Tuning an antibody Fv against a phage head-tail connector protein

The starting design was an antibody Fv set against a mostly helical face of the phage gp6-like head-tail connector protein from Fructilactobacillus fructivorans.

Target: MPELNDFKDTIKVLGNDEDSLLQGYLNVAEANVQNAVGSNVPGFFERDEIRDAYNICVYSLAGAFYTYRIALSDTPTYDVSFTYKSLIGFMRSKYDVLESEQNEDDDNG

Starting heavy and light chains: VH: QVQLQESGAEVMKPGASVKISCKATGYTDVMDFMEWVKQRPGHGLEWIGEIELFFGTAYYNEKFKGKATFTADTSSNTAYMQLSSLTSEDSAVYYCARDDDPIQYWGQGTTLTVSS VL: DIELTQSPATLSVTPGDSVSLSCRASQSVDNNLHWYQQKSHESPRLLIKYASTRESGIPSRFSGSGSGTDFTLSINSVETEDFGMYFCQQSSSLVLTFGGGTKLEIK

Modelled complex:
């Protein structure tokens, strides 16, 4: 699961001066990814086949927020946007199958 | 609830440029994509490309590179598509749409007629 | 690009008939295949997502099946409001493609 120190290693930030800000970016990124995929399958993002994609997706988005704030740039963030979108698509595909199976079990149970 | 409102129909001459707008309402996510789709009789639906609305990052179907240019205005939550060097092949209905996996929300369509 | 081939191009039926519409992909799209309805002078409407999941508000007479390259949209007991165009869309690649469509018309 996403953790602040792993995120800091990913974006190569040293020290603790920005910990509160970086945690804020992580929280926003997690909420965004979960809204884009879904929240009705308990433990979905912790599954072995999903967890790495989820973490990379969250770190990529949070890193984009951090980079955008610092650079004050209108330079396109093309690679991050497509990494995000590709990982969301992968997770949505798996999520739909599991949610559909869960709803069928609830209807029968 | 997401709603997409496109600008009105356009009649243009060959060689001109046109800018179609798409205003989104009911949207709350930071990372969000607007798709653009062309529909002509006999050619079906063609994906032109997409723009991420917060960063302004655009990706184009290779077929439409140089024809279409996407921009966005985050303060008004509006995406724009400019079509340049218009020809009769550009006469079509153009949709903006939200998400691509699947496309769930569609604008009402903008009819572009290019005639001399 | 992933090519989607829909068949038949036109399907003429009487209300109450049951029908199946085909979409074949040029390569596997797993379950990343979605179905839309488009009535005259309207925007497309999402019917089925991820091959088999009905979108909220879509009547149960619509169902989807298939995976990989071969997909089917089924309409049990066609109603008069069902006539129009139907097309599939794949989202497996970053370049989206659509099928050419099947026109469902009254016989």
């Amino acid at each position: 699961m996403p953790e602040l120190n792993d995120f800091k290693d990913t974006i190569k930030v040293l020290g603790n001066d920005e910990d509160s800000l970086l945690q804020g970016y992580l929280n926003v990124a997690e909420a965004n990814v979960q809204n884009a995929v879904g929240s009705n399958v308990p433990g979905f993002f912790e599954r072995d086949e999903i967890r790495d994609a989820y973490n990379i997706c969250v770190y990529s988005l949070a890193g984009a927020f951090y980079t955008y704030r610092i650079a004050l740039s209108d330079t396109p963030t093309y690679d991050v946007s497509f990494t995000y979108k590709s990982l969301i698509g992968f997770m949505r595909s798996k999520y739909d199958v599991l949610e559909s199976e869960q709803n069928e079990d609830d209807d029968n149970g | 609830q997401v709603q997409l409102q496109e600008s009105g129909a356009e009649v243009m001459k060959p060689g001109a440029s046109v800018k179609i707008s798409c205003k989104a309402t009911g949207y709350t996510d930071v990372m969000d994509f607007m798709e653009w789709v062309k529909q002509r009789p006999g050619h079906g639906l063609e994906w032109i490309g997409e723009i991420e609305l917060f960063f302004g990052t655009a990706y184009y179907n290779e077929k439409f590179k140089g024809k279409a240019t996407f921009t966005a205005d985050t303060s008004s939550n509006t995406a724009y598509m400019q079509l340049s060097s218009l020809t009769s092949e550009d006469s079509a209905v153009y949709y903006c749409a939200r998400d691509d996996d699947p496309i769930q929300y569609w604008g009402q369509g903008t009819t572009l007629t290019v005639s001399s | 690009d992933i090519e989607l081939t829909q068949s038949p191009a036109t399907l003429s039926v009487t209300p109450g008939d049951s029908v199946s519409l085909s979409c074949r992909a040029s390569q596997s799209v797993d379950n990343n295949l979605h179905w839309y309805q488009q009535k005259s002078h309207e925007s497309p409407r999402l019917l089925i997502k991820y091959a088999s999941t009905r979108e909220s508000g879509i009547p149960s007479r619509f169902s989807g099946s298939g995976s990989g390259t071969d997909f089917t949209l089924s309409i049990n007991s066609v109603e008069t409001e069902d006539f129009g165009m139907y097309f599939c869309q794949q989202s497996s690649s970053l370049v989206l493609t659509f099928g050419g469509g099947t026109k469902l018309e009254i016989k």

Numbering runs sequentially along each chain, and binder residues are marked heavy or light. Every structure and effect here came from computational prediction, with nothing measured.

The heavy chain did most of the touching. Heavy V30, M31, F54 and F55 covered a patch formed by target L61, A64, F65, Y68 and Y84. Heavy E35 and E50 formed salt bridges with target K85, heavy Y59 and light L94 met target F82, and light Y50 lay across target R92, S93 and D96. Each mutant was compared with the template, meaning the best design up to that point.

1. Introducing heavy F55→S / light N31→S / light Y50→E lowered predicted affinity sharply. In the template, heavy F55 rested on target A64, F65 and Y68, light N31 hydrogen-bonded to target S93, and light Y50 covered target R92, S93 and D96. The mutant could not be placed reliably. Losing aromatic surface on both chains is a plausible cause, but no single change could be blamed, and the template stayed.

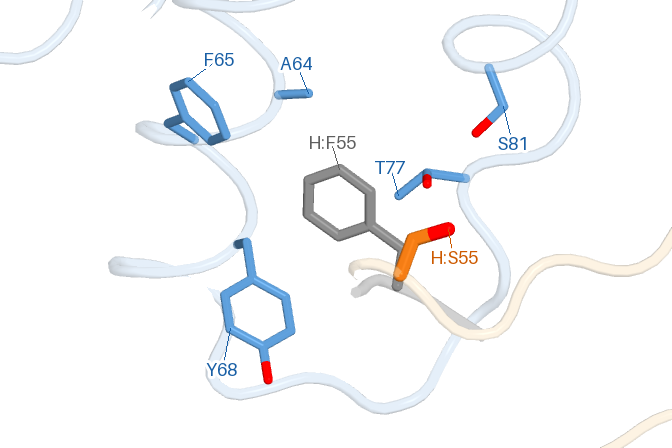
Heavy F55→S laid onto the template's pose near target A64, F65 and Y68, with the old side chain gray, the new one orange and target residues blue. In every panel, a dashed line is a polar contact in that particular model; the discussion ignores those that don't recur across predictions.

2. Through heavy E35→V the binder was modified in CDR-H1, and its predicted affinity rose. The glutamate had paired with target K85, whereas the valine made no lasting target contact, and heavy Y59 gained a hydrogen bond to the backbone of target F82. With other acids already around that lysine, this one may have cost more to shield from water than it returned. This mutant became the template.

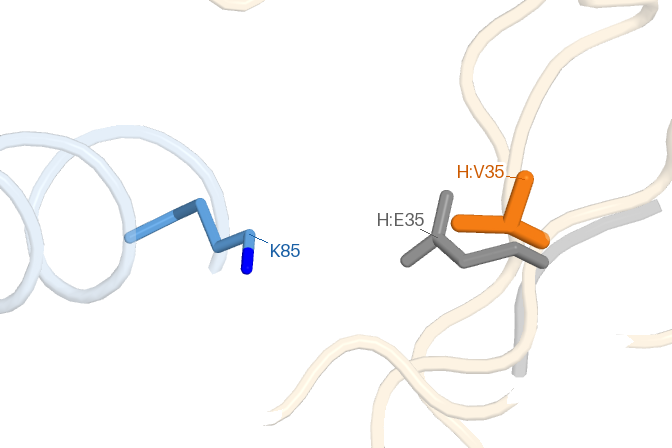
Heavy E35→V beside target K85.

3. For heavy F33→Y, predicted affinity was diminished versus the template. The phenylalanine had sat against target Y84 and K85. Tyrosine kept K85, touched target S81 and hydrogen-bonded to its backbone, but left Y84, while heavy F54 lost target F65. The hydroxyl seems to have bought its bond at the expense of aromatic packing, and the change was dropped.

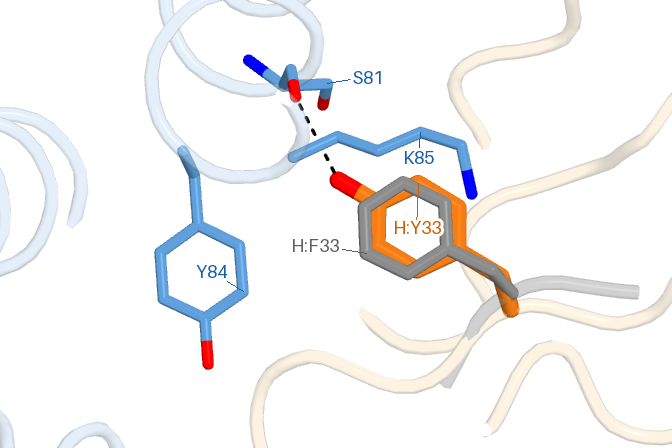
Heavy F33→Y among target S81, Y84 and K85.

4. With heavy F55→P, what we saw was far looser predicted binding. The ring had reached target A64, F65, Y68 and T77, and without it no dependable pose emerged. Proline cannot span that patch and also constrains the backbone, so lost packing, a distorted CDR-H2 or both could be responsible. The phenylalanine stayed.

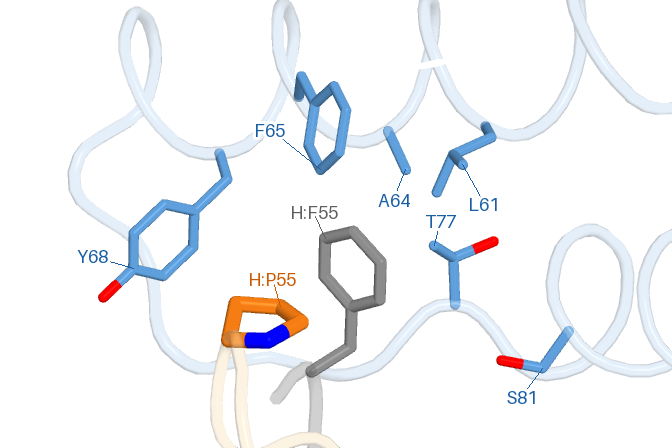
Heavy F55→P with target A64, F65, Y68 and T77.

5. The heavy F55→L / heavy T57→L / light L94→M combination hurt predicted binding badly and was discarded. Besides the contacts of heavy F55, it disturbed heavy T57 on target Y78 and S81, and light L94 on target F82 and K85. The mutant's placement was again uncertain. Leucine may be a poor substitute for a flat ring even though it is hydrophobic, but the accompanying changes prevented a firm conclusion.

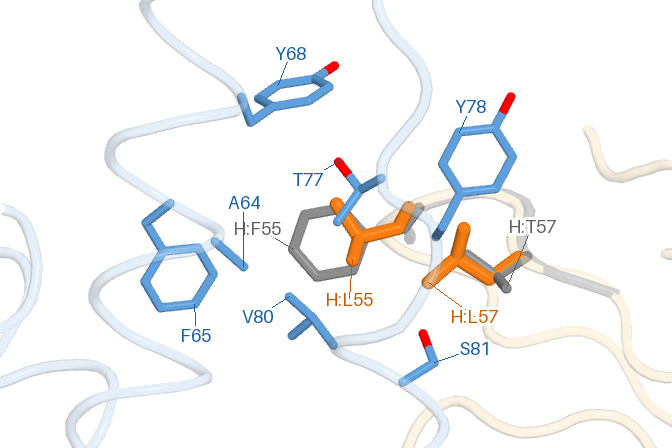
Heavy F55→L / T57→L laid onto the template's pose near target F65, Y68, Y78 and S81.

6. The heavy D29→N mutant was compared with the template, and its predicted binding was judged better. Aspartate had touched and hydrogen-bonded to target N35. Asparagine kept that and engaged target N32 too, bonding to both side chain and backbone. An amide can donate as well as accept hydrogen bonds, which probably suited these neutral partners. Elsewhere, heavy F33, E50 and T57 gained contact with target F82, while heavy Y59 and light N31 each gave up some hydrogen bonding. The change was carried forward.

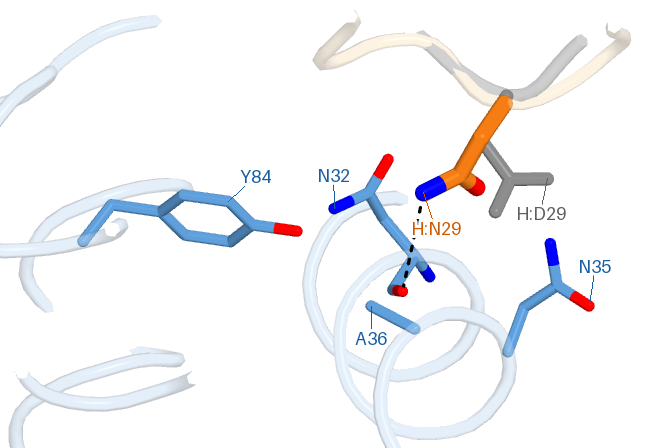
Heavy D29→N next to target N32 and N35.

7. Introducing light N32→H left predicted affinity about where it was. The asparagine only grazed target S93, and the larger histidine settled against it. Covering a little more of a small polar residue apparently added little, so the template was unchanged.

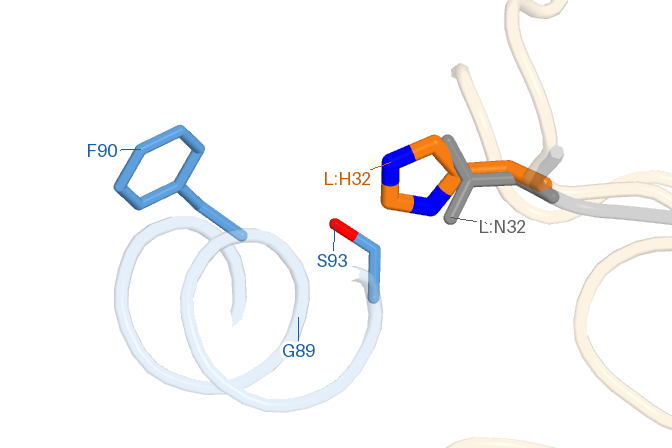
Light N32→H near target G89, F90 and S93.

8. Heavy D99→N modified CDR-H3, and predicted affinity held steady. The salt bridge to target K85 gave way to a hydrogen bond involving backbone, and heavy E50 stopped packing against that lysine. This particular charge looked dispensable, but removing it brought no advantage and the aspartate remained.

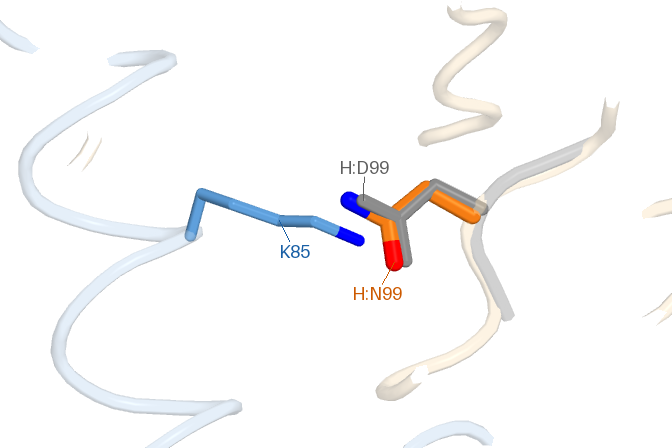
Heavy D99→N beside target K85.

9. For light L94→Y, predicted affinity was retained from the template. Leucine touched target F82, and tyrosine extended that to target K85. However, heavy F33 lost target S81 and F82, and heavy E50 also lost F82. Gains and losses may have cancelled, and the change was not kept.

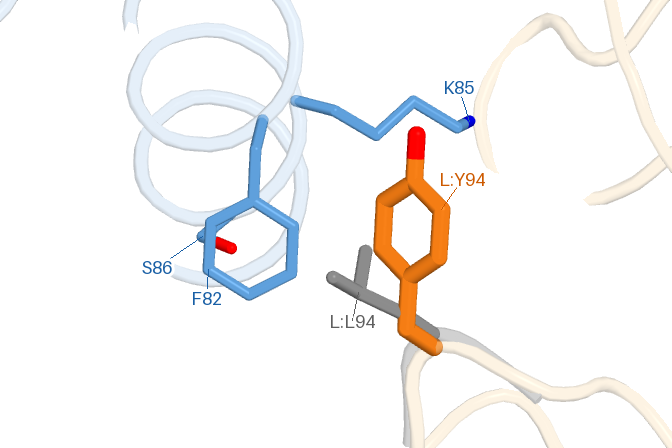
Light L94→Y with target F82, K85 and S86.

10. With heavy F54→Y / heavy D101→F / light T53→V, what we saw was tighter predicted binding. Heavy Y54 added target Y68 to the existing contact with F65. Heavy F101 gave up the aspartate's salt bridge to target K85 but lay along K85, I88, G89 and R92, keeping the backbone hydrogen bond to R92. Light V53 rested on target V97 and S100, which threonine had only brushed. Some packing was lost, between heavy N29 and target N35 and between heavy D99 and target K85.

A ring suits this stretch of helix, where glycine leaves room and lysine and arginine offer long aliphatic stems. Broader nonpolar contact probably helped, though the credit could not be divided among the changes. All three entered the template.

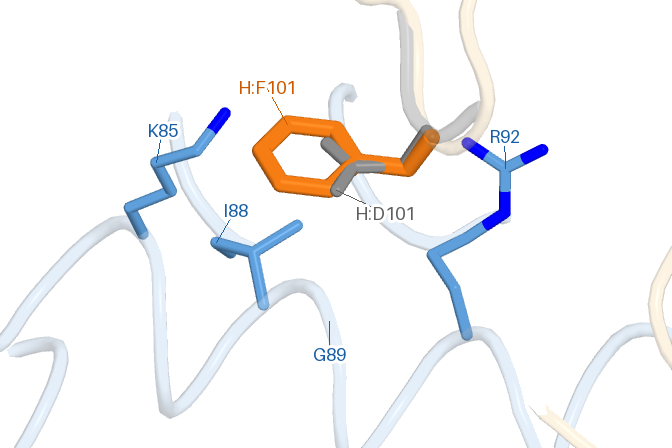
Heavy D101→F along target K85, I88, G89 and R92.

11. The heavy T57→S / light N32→H / light L96→Y combination was neutral for predicted binding. Threonine had hydrogen-bonded to target T77 and S81 and leaned on Y78, while serine barely reached S81. Light H32 again met target S93, and light Y96 touched and hydrogen-bonded to target K85, where leucine had no steady contact. Heavy F101 lost target G89. It looked like an even trade, and none of it was adopted.

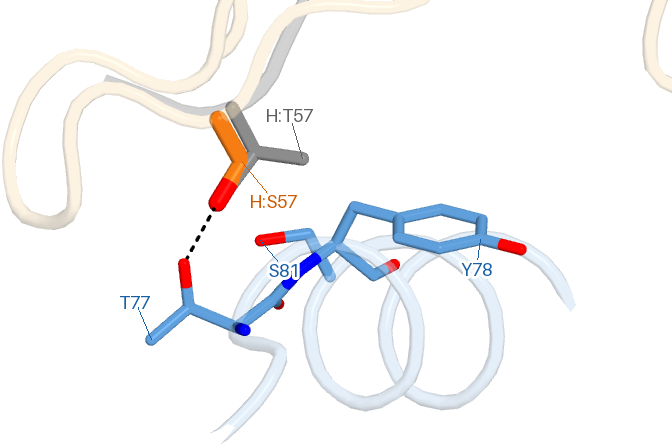
Heavy T57→S near target T77, Y78 and S81.

12. The heavy Y27→E mutant was weighed against the template, and its predicted binding was judged equivalent. Neither side chain held on to the target, which probably explains why so different a residue was tolerated. Heavy V30 lost its backbone hydrogen bond to target N32 without evident cost. The tyrosine stayed.

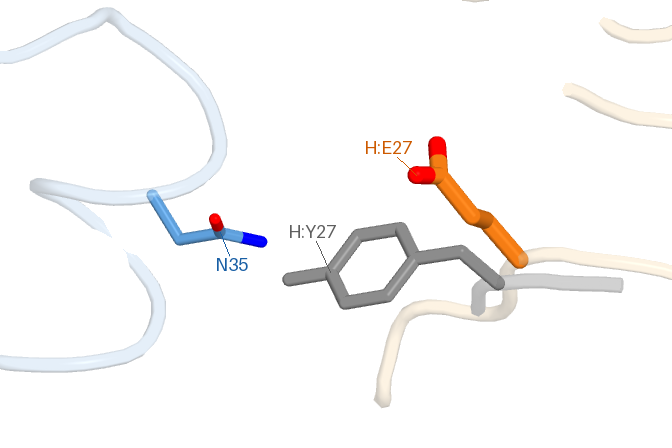
Heavy Y27→E with target N35.

13. Introducing heavy M31→I kept predicted affinity roughly level. Methionine lay on target L61 and Y84. Isoleucine held both, added target F65 and made a backbone hydrogen bond to target N32. Either hydrophobic shape seemed adequate here, and the template kept methionine.

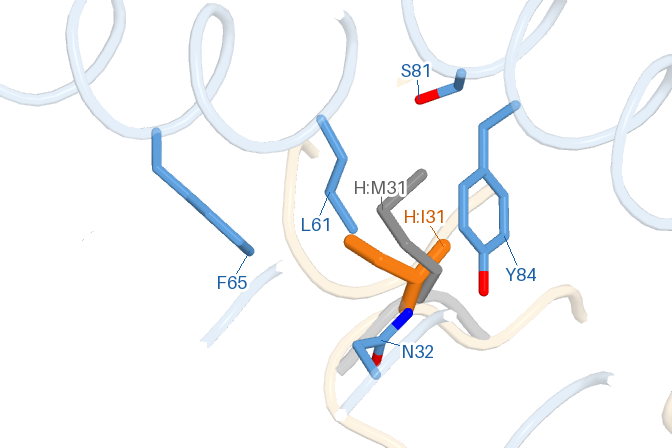
Heavy M31→I among target N32, L61, F65 and Y84.

14. Heavy G56→R put a long, charged side chain into CDR-H2, and predicted affinity held steady. Neither residue engaged the target consistently, so the arginine presumably faced solvent. It was not carried forward.

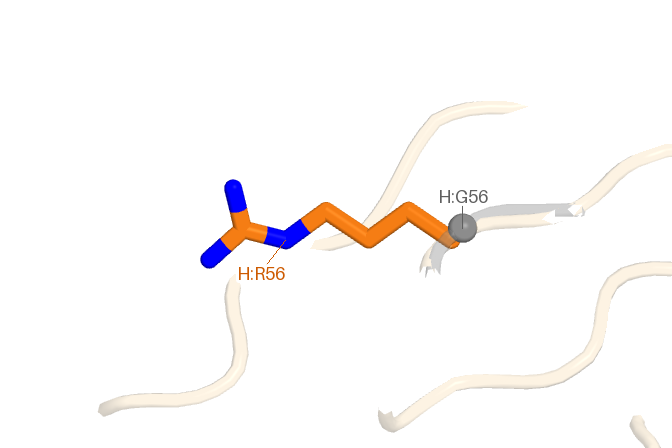
Heavy G56→R, with no target residue close enough to be drawn.

15. For light L94→I, predicted affinity was essentially that of the template. Both isomers rested on target F82. Together with the tyrosine result, this suggested a position tolerant of different bulky shapes. Leucine remained.

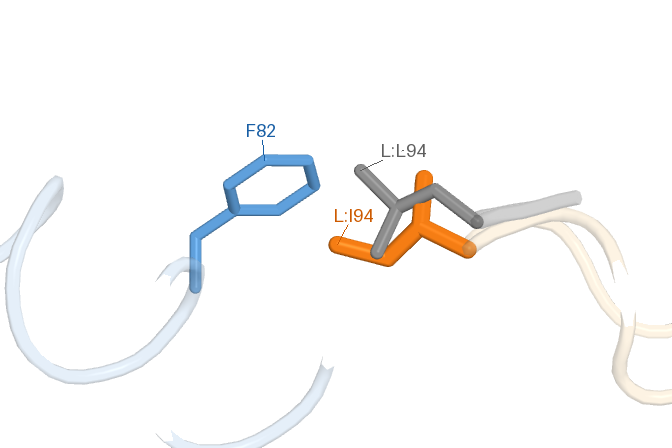
Light L94→I against target F82.

16. With heavy T57→S alone, what we saw was steady predicted binding. Serine kept the hydrogen bonds to target T77 and S81 but lost the packing on Y78 and S81. The methyl group evidently mattered little, and since mutant 11 lost those bonds without an overall penalty, they may not be essential either. The template stood.

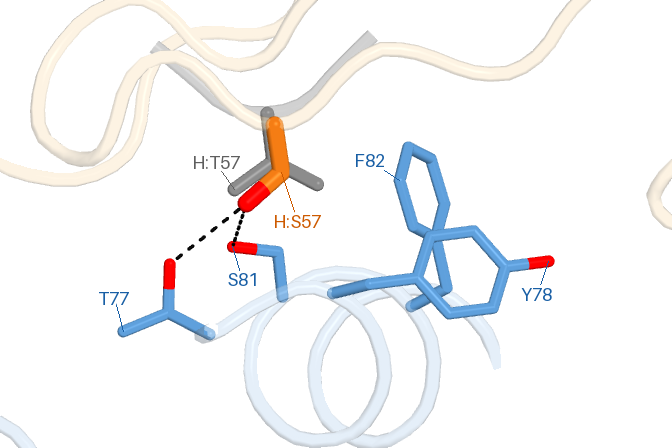
Heavy T57→S with target T77, Y78, S81 and F82.

17. The heavy M31→I / heavy G56→R / light V29→I combination was neutral for predicted binding. Heavy I31 again added target F65 to L61 and Y84, heavy R56 only skimmed target Y68, and light position 29 had no steady target contact before or after. This agreed with the heavy changes tested singly, and the mutant was set aside.

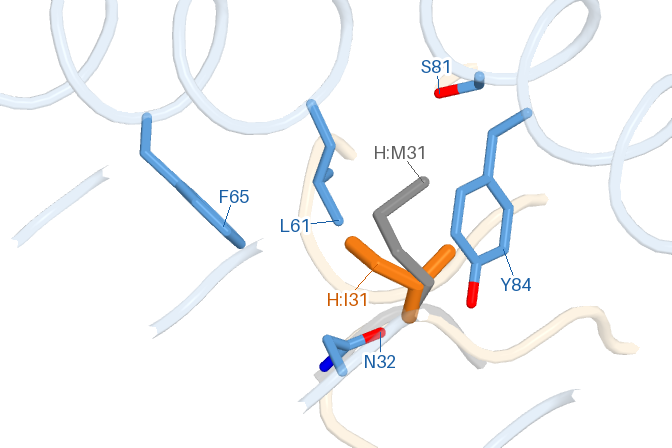
Heavy M31→I near target L61, F65 and Y84.

The best design overall was mutant 10, carrying heavy D29→N / E35→V / F54→Y / D101→F and light T53→V. Its predicted binding was far better than the starting design's, and its interface was modelled with confidence.

Final heavy and light chains: VH: QVQLQESGAEVMKPGASVKISCKATGYTNVMDFMVWVKQRPGHGLEWIGEIELYFGTAYYNEKFKGKATFTADTSSNTAYMQLSSLTSEDSAVYYCARDDFPIQYWGQGTTLTVSS VL: DIELTQSPATLSVTPGDSVSLSCRASQSVDNNLHWYQQKSHESPRLLIKYASVRESGIPSRFSGSGSGTDFTLSINSVETEDFGMYFCQQSSSLVLTFGGGTKLEIK

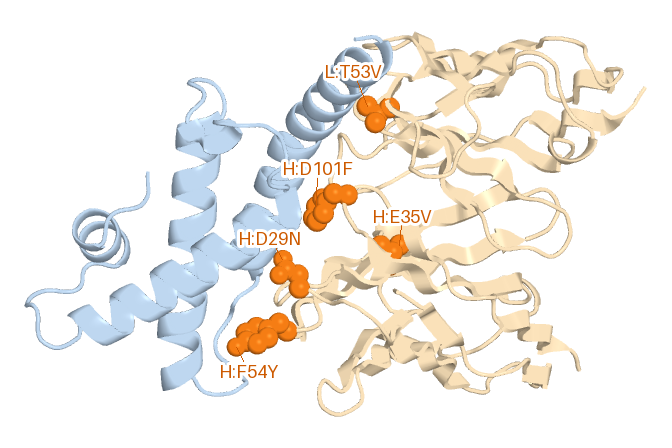
The whole final complex, with the target pale blue, the binder pale orange and side chains that differ from the start as orange spheres.

For this target, the predictions favor phenylalanine at heavy 55 over target A64, F65 and Y68, and phenylalanine rather than tyrosine at heavy 33 against target Y84 and K85. They favor an amide at heavy 29 for target N32 and N35, and valine rather than an acid at heavy 35, with heavy E50 and D99 left to pair with target K85. As a set, they also favor tyrosine at heavy 54 on target F65 and Y68, phenylalanine at heavy 101 along target K85 to R92, and valine at light 53 by target V97.

Heavy 31 accepted methionine or isoleucine, heavy 57 either small hydroxyl residue, and light 94 several bulky side chains. Heavy Y59 on target Y78 and F82 and light Y50 on target R92, S93 and D96 completed the modelled interface, though neither was tested alone. The main thing to avoid is replacing heavy F55, since every mutant lacking it had far weaker predicted binding. An extra hydrogen bond that displaces aromatic packing is also suspect, and the changes tried at heavy 27 and 56, on the margins of the site, offered no predicted gain.